User: The target is the head decoration protein from Bradyrhizobium.

Target sequence: MATFNEGRHPAEFLLSEANGNRSRGNITVGASQNIVPGQVLGQITASGNWVMHDPVAADGSQTAGAIALYGAVTGAGATASISAIVREAEVNGKTLSYKAGLTAPQIAQIAVDLAAKQIIVR

Starting nanobody: QVQLVESGGGLVQAEGSLRLSCLVSGDSFSKGGVGWYRQAPGKQREFVARIYLDGSTLYADSVRGRFTISKDNSKKTLYLQMGSLQPEDTAVYYCRLDSGRGYWGQGTQVTVSS

Structure prediction before any mutation:
């Protein structure tokens, strides 16, 4: 696990996590992204890269599967590695970031998706 | 394990109608959203419609007003009523259950002739 040296803690969304930082993993953020801490992410099946979750995608990223601990900005053809919550944590749903314009049922489905990773949105 | 079985595909004339069905096995049908996707020859799979746990629906712009998604929880069956079909709607249609890791059916072919 990388230590963040700004003297700040993980984003306020994190309420609890599994012992030994087992809830965290390094993920590769795909191209053309502007990810903020607390952003809900989905994984593109073909590349394994993570992008902003999009409920109308069909490439795998329509399924929420992680929450960014740190931000990343990637250009065309570029990737970045960041730490994210990928399993076994409790998070504050009111502090998560989503694609703009999601409706309440779309946000509720994100909680269902994350629960499959034992990421419980409270 | 969850199994999804699509049916109702076939050949139809332009401006015609079809109704697709997707039978979902097990207890998972009521635990997540369910929806339809399609993949035309040579194209990437695309979203068509979804119905969420609270019954609200979402449609792709290309099908809004022509297609209607619905479900019958007692029969564990998802439906897609497709009207005003056009050749561009020709594709393999897949149902998907948004529960657990996400589960797909094997697809049913819809062909719209001009």
């Amino acid at each position: 696990m990388a230590t963040f040296n700004e003297g700040r803690h993980p984003a306020e969304f994190l309420l609890s996590e599994a012992n030994g930082n087992r809830s965290r993993g390094n993920i590769t953020v795909g191209a053309s992204q502007n990810i903020v801490p607390g952003q809900v992410l989905g994984q593109i099946t073909a590349s394994g890269n993570w992008v902003m979750h999009d409920p109308v995608a069909a490439d795998g990223s329509q399924t929420a599967g992680a929450i960014a601990l740190y931000g990343a900005v990637t250009g065309a053809g570029a990737t970045a590695s960041i730490s994210a919550i990928v399993r076994e944590a409790e998070v504050n749903g009111k502090t998560l970031s989503y694609k703009a314009g999601l409706t309440a049922p779309q946000i509720a489905q994100i909680a269902v998706d994350l629960a499959a990773k034992q990421i419980i949105v409270r | 394990q969850v199994q999804l079985v699509e049916s109702g595909g076939g050949l139809v004339q332009a401006e015609g109608s079809l109704r697709l069905s997707c039978l979902v096995s097990g207890d998972s049908f009521s635990k997540g959203g369910v929806g339809w996707y399609r993949q035309a020859p040579g194209k990437q799979r695309e979203f068509v419609a979804r119905i969420y746990l609270d019954g609200s629906t979402l449609y792709a712009d290309s099908v809004r007003g022509r297609f209607t998604i619905s479900k019958d929880n007692s029969k564990k069956t998802l439906y897609l009523q497709m009207g005003s079909l056009q050749p561009e709607d020709t594709a393999v249609y897949y149902c998907r259950l948004d529960s657990g890791r996400g589960y797909w059916g094997q697809g049913t072919q819809v062909t719209v002739s001009s």

Reply: All structures and binding outcomes here are computed predictions, not experimental measurements.

User: The first trial makes G33A and L53I in the nanobody. G33 hydrogen-bonds through its backbone to target Q109, and L53 grazes target V112, numbering each chain sequentially. What happens?

Reply: Predicted affinity is higher, and this becomes the working design. A33 keeps the bond and also packs against Q109, while I53 still only grazes V112. Binder R45 loses contact with target A58. Alanine's methyl may fill a small gap, though neither mutation is tested alone.

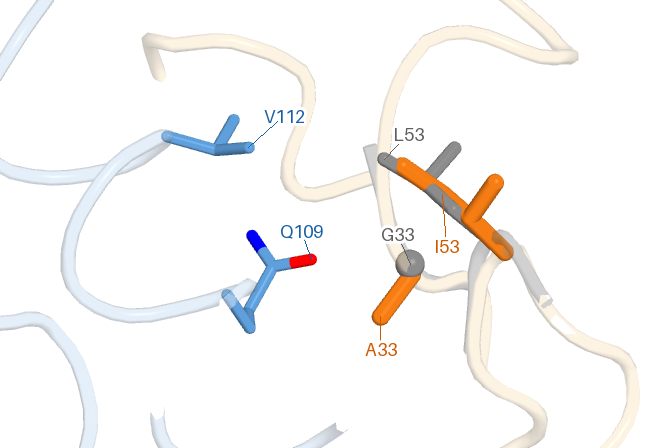
G33A and L53I with target Q109 and V112, showing old side chains in gray, new ones in orange and target residues in blue. These views use one predicted model apiece and draw its polar contacts as dashes; the discussion ignores those that don't recur across predictions.

User: What about A33I with G100Y? A33 rests against target Q109, and G100, in CDR3, lightly touches target V112, D113 and A116.

Reply: The pair comes out far behind in the prediction, with no reliable binding pose. Both mutations add bulk facing a target helix, so either could crowd it.

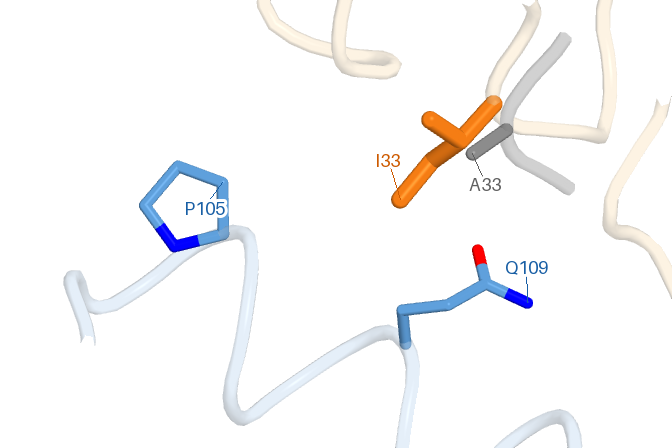
A33I with target P105 and Q109.

User: And G32I with G100A? G32 brushes target Q109, while G100 lies along that same helix.

Reply: The modelled interaction gets much weaker, and the nanobody cannot be placed with confidence. Glycine allows tight approaches and unusual backbone angles, which either loop may need.

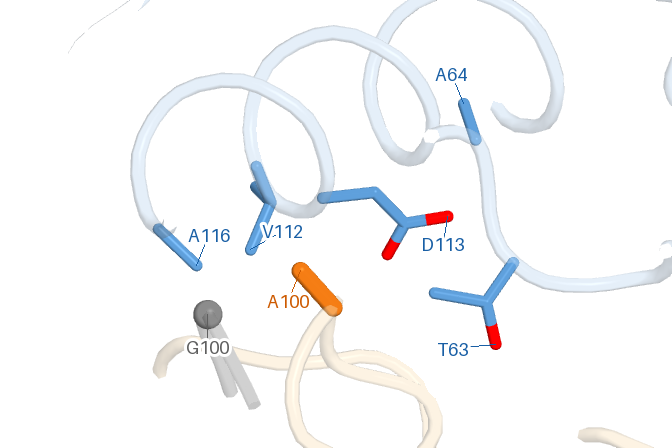
G100A overlaid on the working design's pose, near target T63, V112, D113 and A116.

User: Suppose D54V accompanies G100Y. D54, in CDR2, packs against target P105, and G100 skims target V112, D113 and A116.

Reply: Predicted affinity is far lower, and no dependable complex emerges. G100Y is a suspect, having appeared in an earlier losing pair, but valine could also disturb the CDR2 turn.

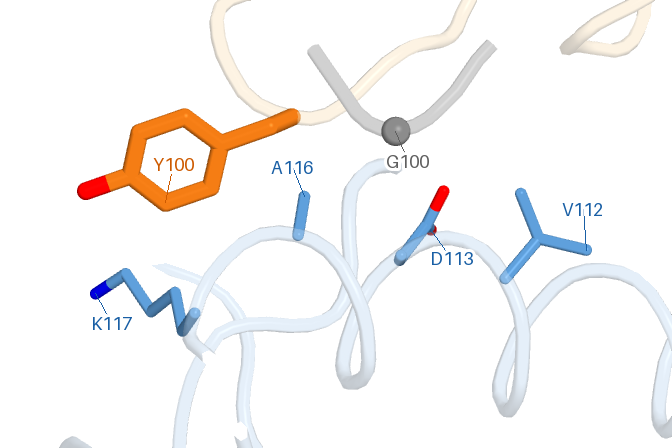
G100Y with target V112, D113, A116 and K117.

User: How does Y52W fare alone? Y52 lies against target P105, Q106 and Q109.

Reply: It falls far behind in the prediction, leaving the pose uncertain. Tryptophan is still aromatic, but its larger double ring probably fits this part of the helix poorly.

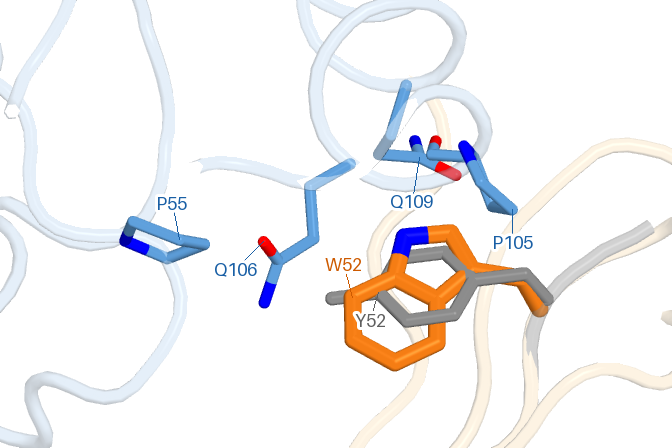
Y52W with target P55, P105, Q106 and Q109.

User: What does K31Y do? K31, in CDR1, has only a glancing contact with target V112.

Reply: The modelled interaction gets weaker, so lysine stays. Y31 makes the same marginal contact, which leaves the drop unexplained.

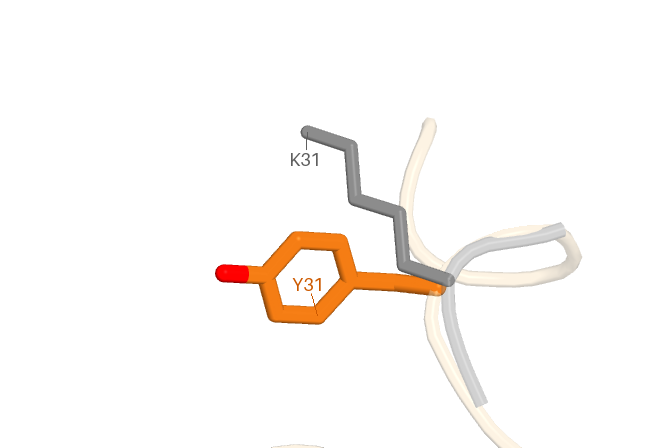
K31Y, with no target residue near enough to draw.

User: Next is R50Q. R50 hydrogen-bonds to the backbone of target P55.

Reply: This comes out ahead in the prediction and joins the working design. Q50 loses the bond and only brushes P55. Elsewhere, binder R45 regains its packing against target A58, binder Y52 hydrogen-bonds to target Q106, and binder R96 packs against target Q62. The shorter side chain may let the surrounding interface settle closer.

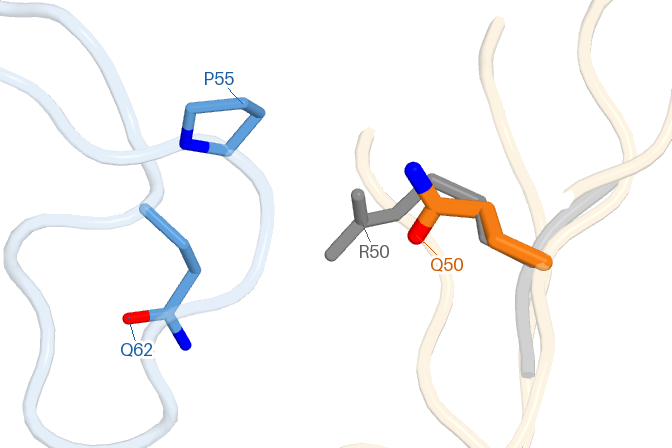
R50Q with target P55 and Q62.

User: What about Y52A with S56D? Y52 contacts target P105, Q106 and Q109, including that bond to Q106, while S56 just reaches P105.

Reply: Predicted affinity is much lower, without a trustworthy pose. Removing the ring probably sacrifices packing, although a new charge beside the nonpolar proline could also hurt.

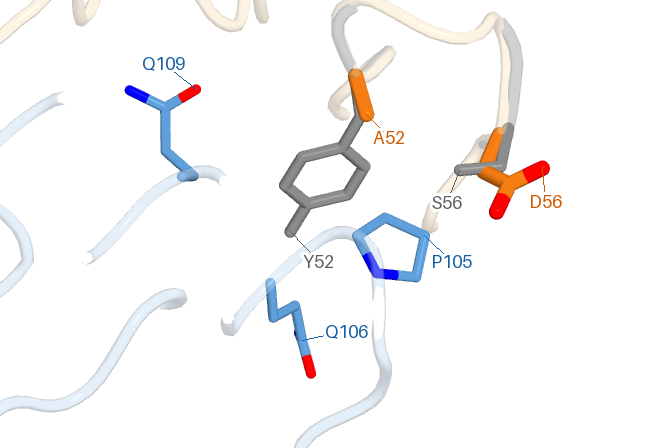
Y52A and S56D overlaid on the working design's pose, with target P105, Q106 and Q109.

User: And Y52F with S99Y? Y52 has the same packing and bond to target Q106, and S99 grazes target V112.

Reply: Together they come out far behind in the prediction, and their contacts cannot be read reliably. Phenylalanine keeps the ring but lacks the hydrogen-bonding hydroxyl. That may matter, but this trial cannot separate it from S99Y.

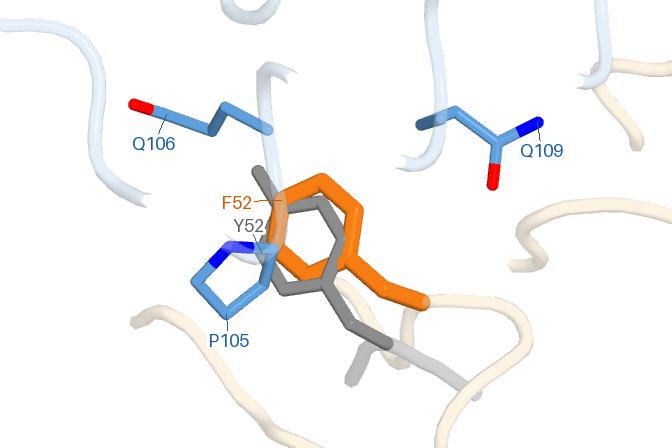
Y52F with target P105, Q106 and Q109.

User: What happens with S56I alone? S56 makes only slight contact with target P105.

Reply: The modelled interaction gets far weaker, with no convincing pose. So faint a contact hardly explains this; perhaps CDR2 needs a small polar residue here to hold its shape.

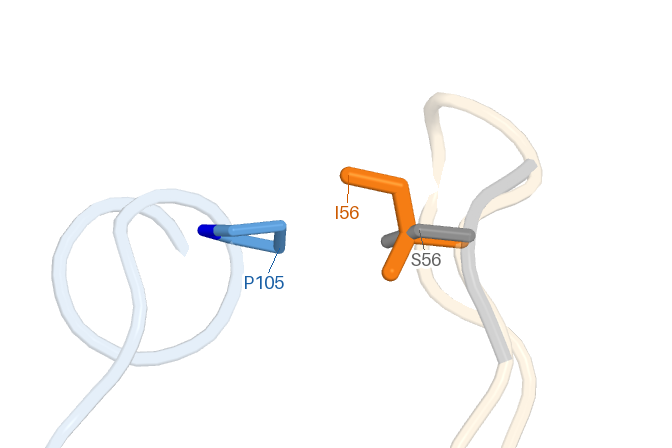
S56I overlaid on the working design's pose, beside target P105.

User: Consider G100N with G102H. G100 skims target T63, V112, D113 and A116, whereas G102 has no consistent target contact.

Reply: Predicted affinity is far lower, and the nanobody's placement is uncertain. Every variant replacing G100 has lost heavily, suggesting a need for glycine's size or flexibility, though each carries a second mutation.

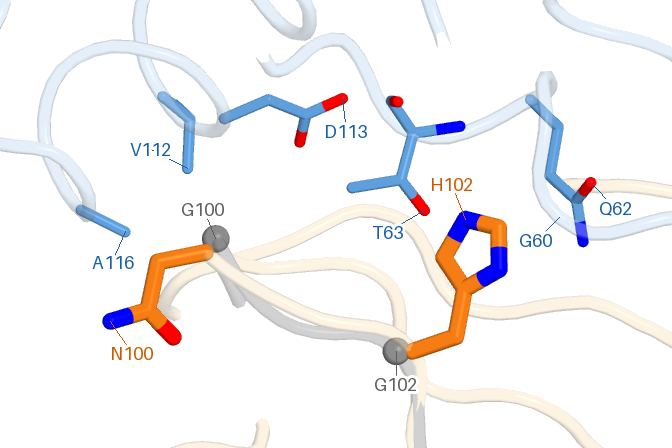
G100N and G102H overlaid on the working design's pose, near target Q62, T63, V112, D113 and A116.

User: How about A33V with D98L? Both original residues hydrogen-bond through their backbones to target Q109. A33 also packs against it, while D98 makes a further bond to it and sits near the like charge of target D113.

Reply: This variant lands far behind in the prediction, with no credible pose. Any relief of charge repulsion seems outweighed, perhaps by the loss of aspartate's hydrogen bonding or by crowding from valine.

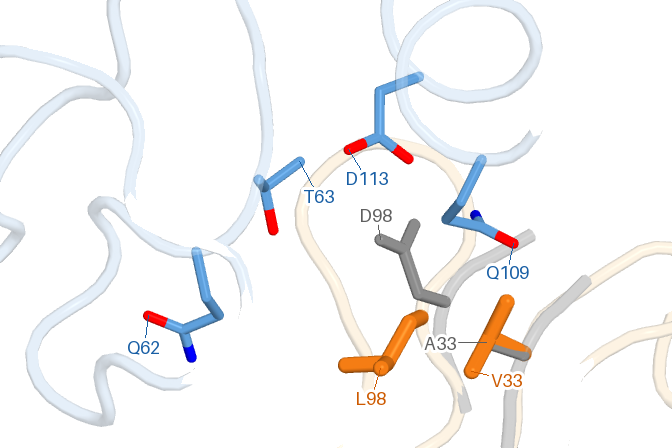
A33V and D98L overlaid on the working design's pose, with target Q62, T63, Q109 and D113.

User: What if A33L comes with Y52L? A33 sits against target Q109, and Y52 spans target P105, Q106 and Q109.

Reply: The modelled interaction becomes much weaker, and the binding geometry is unresolved. Leucine may be too large in place of alanine, a poor substitute for tyrosine's flat ring, or both.

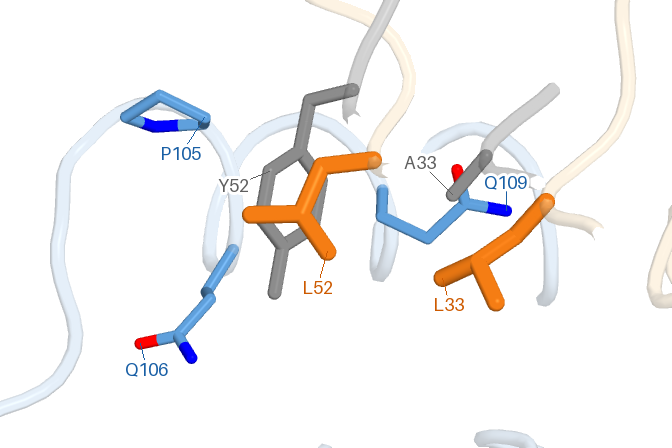
A33L and Y52L with target P105, Q106 and Q109.

User: And Y52T with G100R? Y52 covers that same patch, while G100 brushes target T63, V112, D113 and A116.

Reply: Predicted affinity is much lower, and no pose is reliable. Arginine could in principle pair with D113, but its bulk or the missing aromatic ring probably costs more.

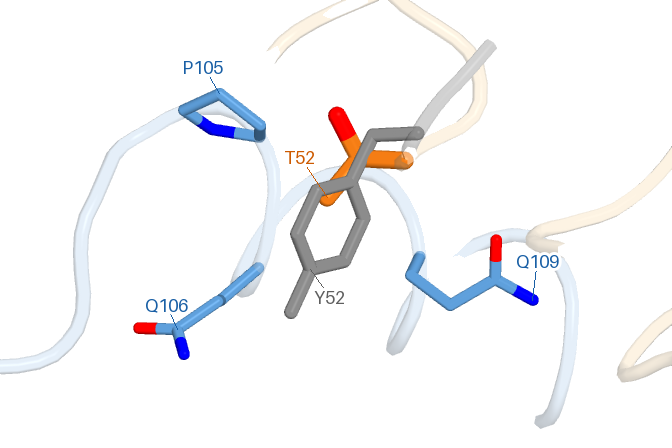
Y52T overlaid on the working design's pose, with target P105, Q106 and Q109.

User: What comes of R96H with D98Y? R96 packs against target Q62 and hydrogen-bonds to target T63. D98 bonds to target Q109, close to target D113.

Reply: They come out far behind in the prediction, without a well-defined complex. Histidine may lack the reach to bond to the target loop, and tyrosine may crowd the helix.

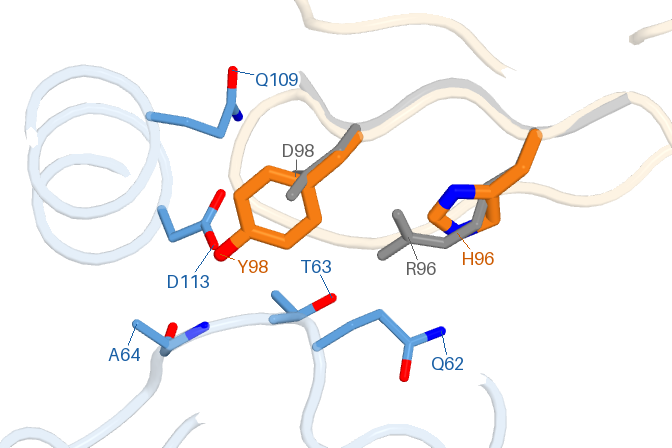
R96H and D98Y overlaid on the working design's pose, near target Q62, T63, Q109 and D113.

User: How does Q50R with S99Y fare? Q50 lightly touches target P55, as S99 does target V112.

Reply: Predicted affinity is higher, and both enter the working design. R50 recovers its bond to the P55 backbone, while Y99 only grazes V112. Binder Y52 loses its bond to target Q106, binder R96 its packing against target Q62, and binder D98 its side-chain bond to target Q109.

Only S99Y distinguishes this design from the first trial's, which R50Q had already surpassed, so tyrosine appears helpful alongside R50, though its contacts do not show why. That also casts suspicion on Y52F in the earlier pairing with S99Y.

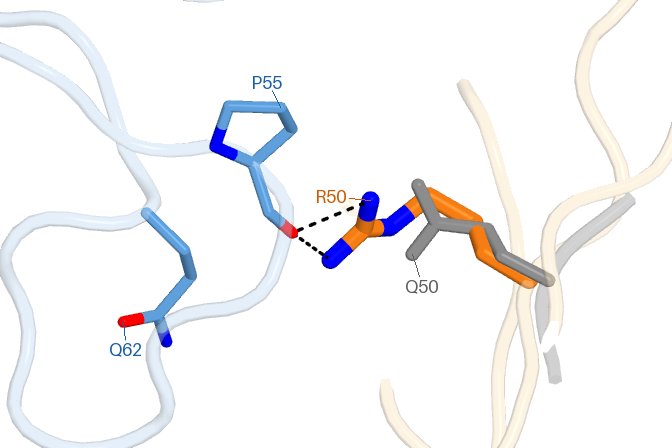
Q50R with target P55 and Q62.

User: What about D98T? D98 now holds target Q109 through a backbone hydrogen bond.

Reply: The modelled interaction gets much weaker, so aspartate stays. T98 keeps the bond and even adds packing against Q109, so the contacts do not account for the loss. Aspartate may help maintain the shape of CDR3.

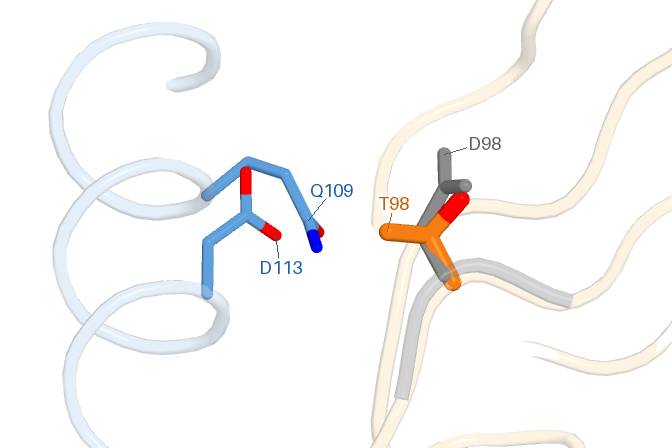
D98T with target Q109 and D113.

User: Which design is best overall, and what does this target want from a binder?

Reply: The best carries G33A, L53I and S99Y, with position 50 back to arginine. It comes out far ahead of the start in the prediction, with a confidently modelled interface.

Its sequence: QVQLVESGGGLVQAEGSLRLSCLVSGDSFSKGAVGWYRQAPGKQREFVARIYIDGSTLYADSVRGRFTISKDNSKKTLYLQMGSLQPEDTAVYYCRLDYGRGYWGQGTQVTVSS

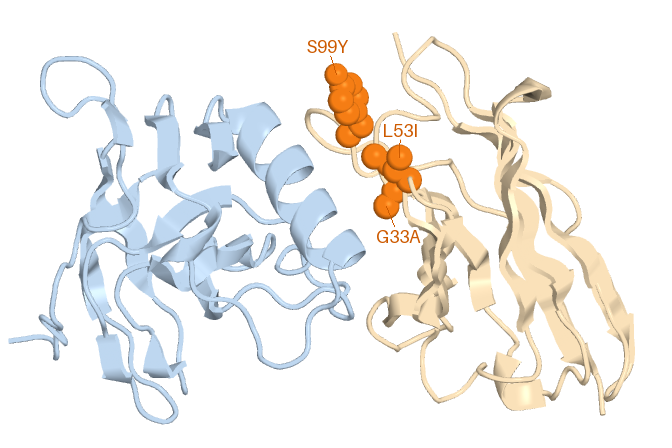
The final complex, with the target pale blue, the binder pale orange and side chains that differ from the start as orange spheres.

The predictions favor a binder that fits closely along the target's helical surface from P105 to A116. Binder A33 and D98 hold target Q109 through backbone hydrogen bonds, with alanine adding compact packing. Binder Y52 lays its ring across target P105, Q106 and Q109, and binder D54 also meets P105.

On the target's loops, the binder's long, polar R50 and R96 bond to target P55 and T63 respectively, although glutamine also serves at position 50. Binder F47 and L58 give target V56 hydrophobic partners, while binder Y37 and R45 cover target A58; these framework positions are untested by mutation.

At the binder's edges, the predictions favor keeping lysine at 31, small polar serine at 56, tyrosine at 99 alongside R50, and probably glycine at 100. The clearest mutations to avoid are Y52W, S56I, D98T and, less severely, K31Y. Evidence from paired mutations also argues against anything larger than alanine at 33, other replacements for Y52 or D98, and any side chain at 100.